User: The target is an endonuclease from Flavobacteriales.

Target sequence: MATVYIIYSDSIDTFYIGSCISFEARIMEHNLCKYPHAFTRRAKDWKPFLKIDNLDLCLARKIERHLKNMKSRKYLQNLKKYPEISQRLIARYQAEVFR

Starting minibinder: MSKRKIYRIMLREAEKMAERFYRKAKRAGLSKKRRRRYILKQAKLTAEDLRRTAKRLGIKFDFKRKMRRVRKLVKSGLSAKKFARKFAKIMLS

Predicted structure:
């Protein structure tokens, strides 16, 4: 099962949006493995902000793209505050998985 | 935690995902052609995620060769568990 995740760094006041097949391994990688061009190498204090678990990978990629396109800190905060927003995104993009 | 251990954790999840999308395709009642297309699409997305992980970890990943083998695997008509196990072996090789 895939996960869409949002992580946050207090030190640089920045959100990062990603998707992965294992959130546990991915967060370890963000904090341990620093390759030169990774956006997340800018900080060492990344922490979980929100996860949307149990997704097909195609669905996770579509939701990740949607969240990145919104380019809105307020939207990300609302996404955490109101679970129905993620439920609507899942329903919206779920029909596309079989097209 | 070693880089190879992180990659093996990702592979274990990729194997579980492969079994799941293979079973989903079979349950969906799709034509043989559409079922193969769906499975191959999901396998490609999974392999792309593993390729990005391997690149970040400094692990060699020949995407073109691995996907050639996956295409043959999809055509072989295996059980979901056998497909998933062989898929994971290809991604490790």
């Amino acid at each position: 099962m895939a996960t869409v995740y949002i992580i946050y760094s207090d030190s640089i006041d920045t959100f990062y949006i990603g998707s992965c097949i294992s959130f546990e391994a991915r967060i370890m990688e963000h904090n341990l493995c620093k390759y030169p061009h990774a956006f997340t190498r800018r900080a060492k204090d990344w922490k979980p902000f929100l996860k949307i678990d149990n997704l097909d990978l195609c669905l996770a990629r579509k939701i990740e793209r949607h969240l990145k396109n919104m380019k809105s800190r307020k939207y990300l905060q609302n996404l955490k505050k109101y679970p129905e927003i993620s439920q609507r995104l899942i329903a919206r993009y779920q029909a596309e998985v079989f097209r | 935690m070693s880089k190879r251990k992180i990659y093996r954790i990702m592979l274990r999840e990729a194997e579980k995902m492969a079994e799941r999308f293979y079973r989903k395709a079979k349950r969906a009642g799709l034509s043989k052609k559409r079922r193969r297309r769906y499975i191959l699409k999901q396998a490609k997305l999974t392999a792309e995620d593993l390729r990005r992980t391997a690149k970040r970890l400094g692990i060699k990943f020949d995407f073109k060769r691995k996907m050639r083998r996956v295409r043959k695997l999809v055509k072989s008509g295996l059980s979901a568990k056998k497909f998933a196990r062989k898929f994971a072996k290809i991604m490790l090789s």

Model: Every structure and change in binding described here is predicted rather than measured.

User: The first step is R56H, in the binder's second helix. R56 touches target R26 and Y35 and forms a salt bridge with E29. What is the expected effect on binding?

Model: It is expected to enhance binding, and becomes the running best. H56 hydrogen-bonds to target E29 and touches C33, while binder D49 gains hydrogen bonds to target I21 and R26. Removing a positive charge beside target R26 probably relieves repulsion.

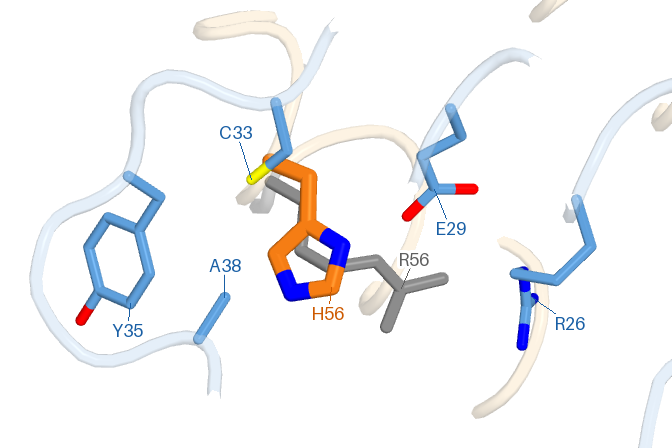
R56H near target R26, E29, C33 and Y35, with the old side chain gray, the new one orange and target residues blue. Here and below, any dashes link polar atoms that lie close in one sampled model; the text follows the consensus of the predictions, so the two can differ.

User: Binder M17, in the first helix, rests against target M1, A2, I21 and L57. Does M17W weaken or strengthen the grip?

Model: It weakens the predicted grip and is dropped. Tryptophan keeps only target M1 and L57, perhaps fitting less easily here than flexible methionine.

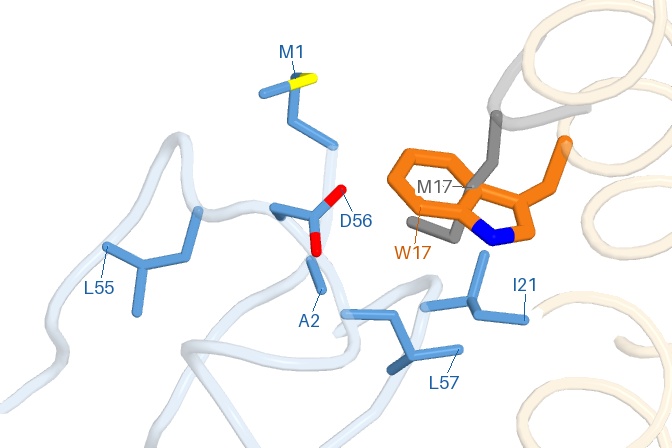
M17W near target M1, A2, I21 and L57.

User: In the second helix, L45 touches target L57 and C58, while the binder's own L57 has no stable contact. What is the net effect of L45F/L57I?

Model: A net loss in predicted binding, so neither stays. F45 adds target R61 and I57 grazes target C33, but binder M17 loses target L57 and binder H56 loses target C33. Either mutation could be responsible.

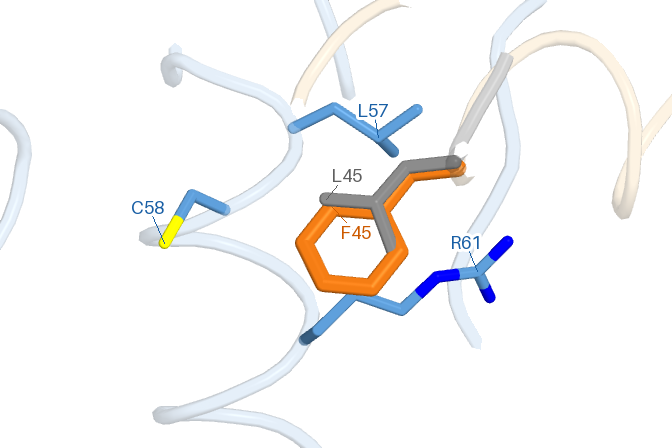
L45F near target L57, C58 and R61.

User: Q42, in the second helix, only brushes target L57 and C58. Does Q42S give the target a stronger partner than the running best?

Model: Yes, a stronger predicted partner, and it is kept. Serine also makes little contact, but binder L30, K41 and L45 now reach target F98, C58 and R61, respectively. A small polar residue may let its neighbors settle closer.

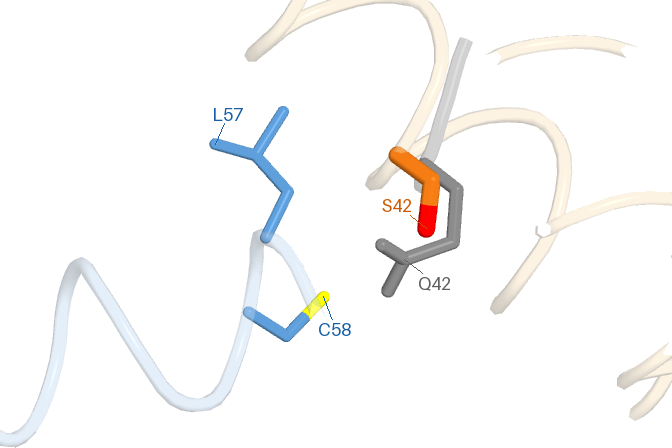
Q42S near target L57 and C58.

User: First-helix E13 touches target I21 and S22. Second-helix D49 contacts target C20, hydrogen-bonds to the I21 backbone, and holds R26 by a salt bridge and a backbone hydrogen bond. Is E13M/D49M harmful or helpful?

Model: Very harmful, by prediction, and it is discarded. M13 touches target S22, E24 and A25, while M49 retains only target I21. Losing aspartate's polar network is the likely cause, though the mutations are not separated.

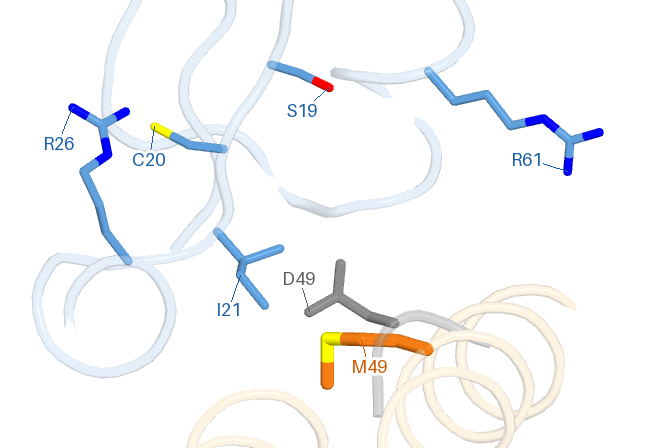
D49M near target C20, I21 and R26.

User: A28, in the first helix, lies against target F98. How is A28F expected to affect binding?

Model: It is expected to diminish binding, so alanine stays. F28 still meets target F98, but binder Y38 loses target D56 and V97, and binder K41 loses target C58. The ring may push these neighbors away.

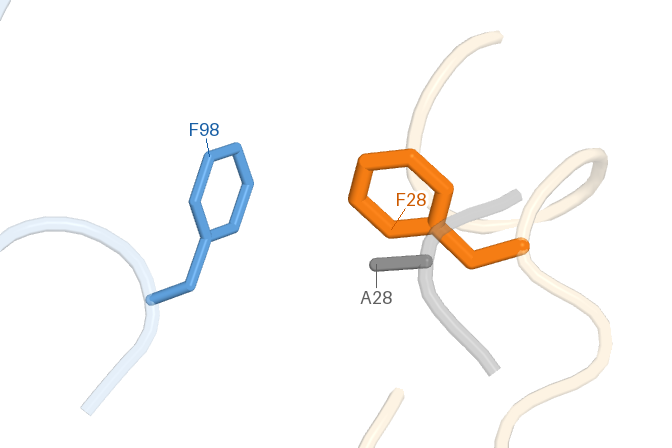
A28F beside target F98.

User: T46, in the second helix, sits against target I21. Does T46W tighten or loosen the grip?

Model: It greatly loosens the predicted grip and is rejected. No reliable bound arrangement emerges, so there are no new contacts to describe. Tryptophan may simply be too large for this spot.

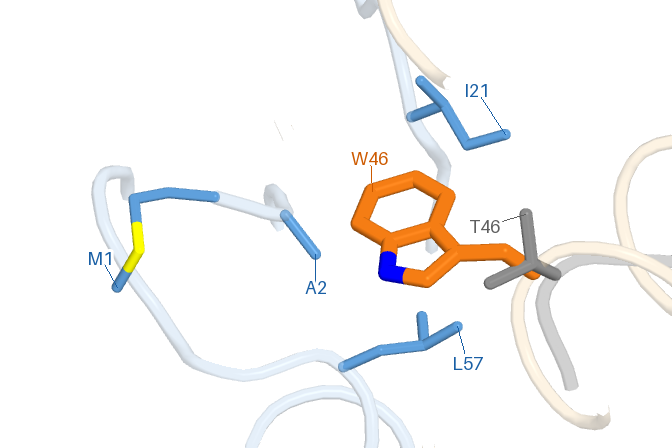
T46W with target M1, A2, I21 and L57.

User: Binder E13 touches target I21 and S22, and second-helix R52 lies against the similarly charged target R26. What is the net effect of E13A/R52Y?

Model: A net gain in predicted binding, and both carry forward. A13 keeps target I21, Y52 meets target R26, E29 and H30, and binder I9 gains target A25. Tyrosine plausibly replaces repulsion with broad packing, but neither mutation can take sole credit.

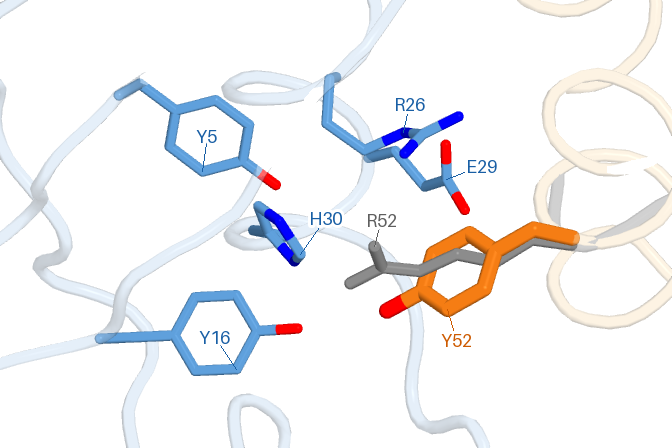
R52Y near target R26, E29 and H30.

User: In the second helix, T46 touches target I21 and K55 touches target Y35. Does T46R/K55I make a stronger partner?

Model: No, a weaker one is predicted, and the running best stands. I55 keeps target Y35, but R46 leaves target I21 and only skims L57. Binder A13 also loses target I21. Position 46 may again resist a large residue, though K55I could contribute.

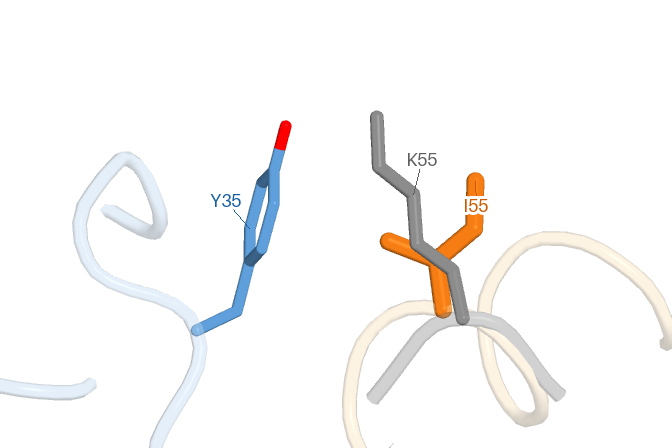
K55I beside target Y35.

User: Binder M17 now contacts target M1, A2 and I21. Is M17W harmful or helpful on this running best?

Model: Apparently neither: predicted binding is about the same, and methionine stays. W17 keeps target M1 and trades A2 and I21 for D56 and L57. The new contacts may now offset the losses, suggesting that a mutation's cost depends on its surroundings.

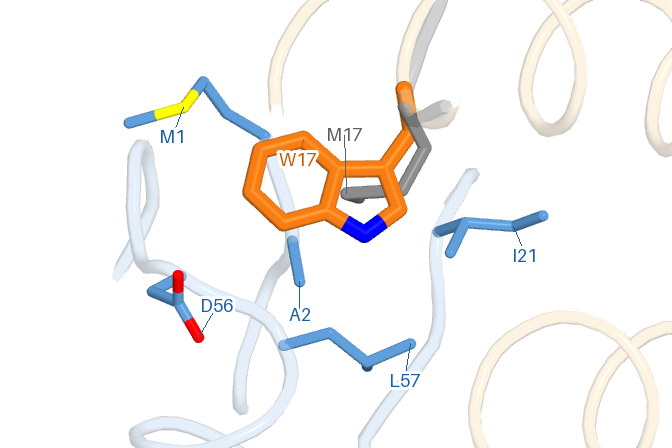
M17W near target M1, A2, I21, D56 and L57.

User: First-helix M10 covers target I21, S22 and A25. Binder H56 hydrogen-bonds to target E29 and touches C33 and Y35. What effect is expected from M10A/H56R?

Model: Binding is expected to fall, so both are dropped. A10 hardly reaches its former partners. R56 forms a salt bridge with target E29 and hydrogen bonds to H30 and T40, but binder T53 loses target E29. The new bonds seemingly cannot repay the combined losses.

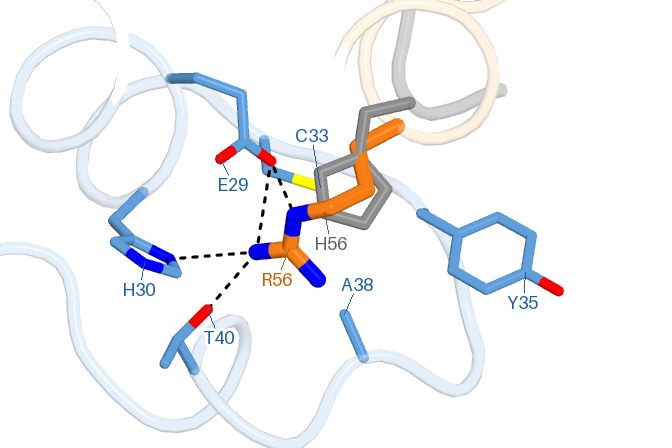
H56R near target E29, H30, C33 and T40.

User: Binder L45 meets target L57, C58 and R61. Binder D49 bonds to the target's I21 backbone and pairs with the charges of R26 and R61. Does L45W/D49Y weaken or strengthen the grip?

Model: It sharply weakens the modelled grip and is discarded. W45 keeps its packing but loses a backbone hydrogen bond to target R61. Y49 hydrogen-bonds to target S19, yet gives up both salt bridges and the I21 bond. This again suggests that aspartate matters, without isolating it.

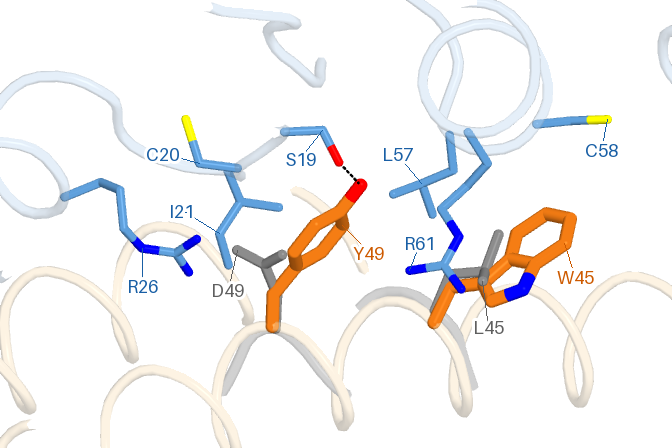
L45W/D49Y near target S19, I21, R26, L57 and R61.

User: Binder S42 lightly contacts target L57 and C58. What is the net effect of S42A?

Model: A net loss in computed binding, so serine remains. A42 grazes only target L57, and binder K41 gains a hydrogen bond to the target's R99 backbone. These contacts do not explain the loss, but smallness alone seems insufficient.

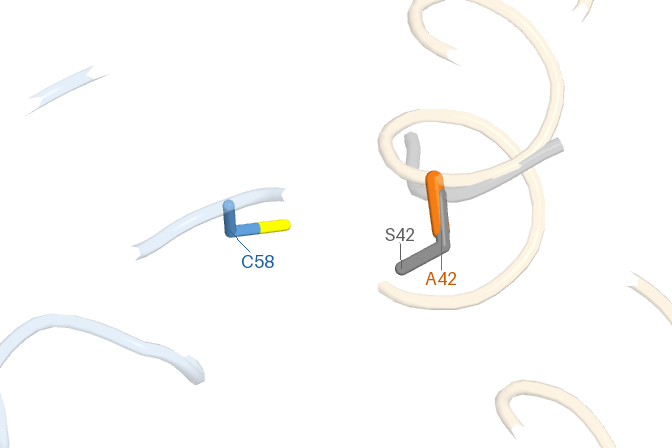
S42A beside target C58.

User: L30, in the loop between the first two helices, leans on target F98. Does L30F offer a stronger partner?

Model: No, a weaker predicted partner, so leucine stays. F30 has no lasting target contact, and binder A28 and Y38 lose target F98 too. The ring probably disrupts this hydrophobic cluster.

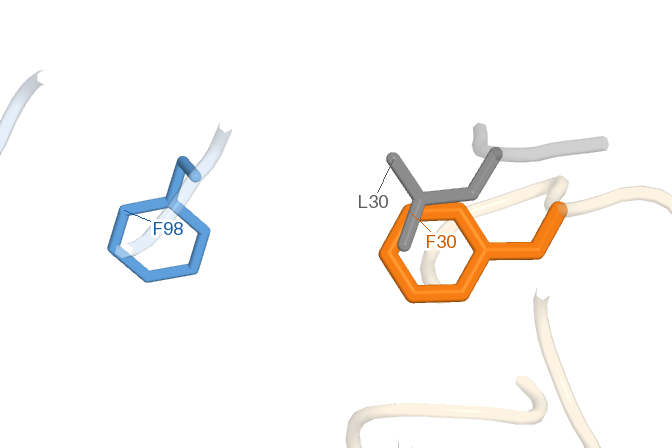
L30F with target F98.

User: The binder's N-terminal M1 touches target M28, and first-helix R20 touches target M1. Is M1V/R20K harmful or helpful?

Model: Neither, by prediction, and the running best is unchanged. Both residues keep their partners, perhaps because their chemistry is similar, although binder Y52 loses target H30 and binder K55 loses target Y35.

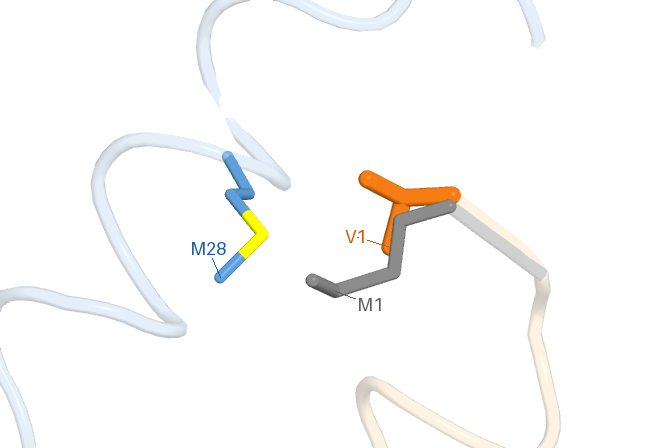
M1V beside target M28.

User: Binder M17 lies against target M1, A2 and I21. What is the expected effect of M17V?

Model: Essentially none is expected, so it is not adopted. Valine keeps target M1 and I21, suggesting that the A2 contact is dispensable.

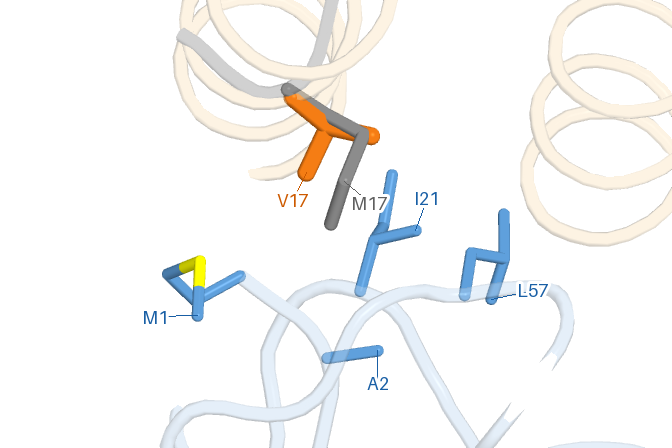
M17V near target M1, A2 and I21.

User: Which design is best overall?

Model: The one carrying E13A/Q42S/R52Y/R56H, which is predicted to bind far better than the start, with a confidently modelled interface.

Final sequence: MSKRKIYRIMLRAAEKMAERFYRKAKRAGLSKKRRRRYILKSAKLTAEDLRYTAKHLGIKFDFKRKMRRVRKLVKSGLSAKKFARKFAKIMLS

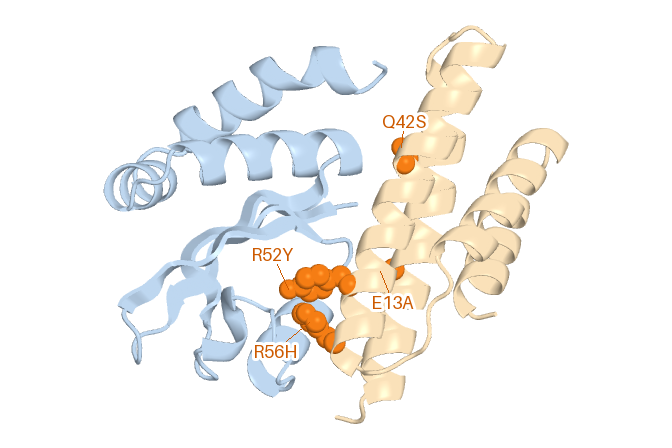
The final complex, with the target pale blue, the binder pale orange and side chains that differ from the start as orange spheres.

User: What does this target want from a binder?

Model: The predictions favor aspartate at binder position 49, where it pairs with target R26 and R61 and hydrogen-bonds to the I21 backbone. Both designs that replace it fare far worse, though each carries a second mutation. Near target R26 and E29, they favor largely neutral polar rings, binder Y52 and H56, over arginines, with binder T53 adding hydrogen bonds.

Around target I21, they favor compact threonine at binder position 46 and probably methionine at 10. Near target L57 and C58, they prefer serine at binder position 42 to glutamine or alanine, and possibly leucine at 45 to aromatics. Target F98 is best served by binder A28 and L30 alongside Y38.

Binder positions 1, 17 and 20 appear to tolerate conservative changes. The predictions argue against large rings at binder positions 28, 30 and 46, positive charge beside target R26, and giving up the polar contacts of binder D49.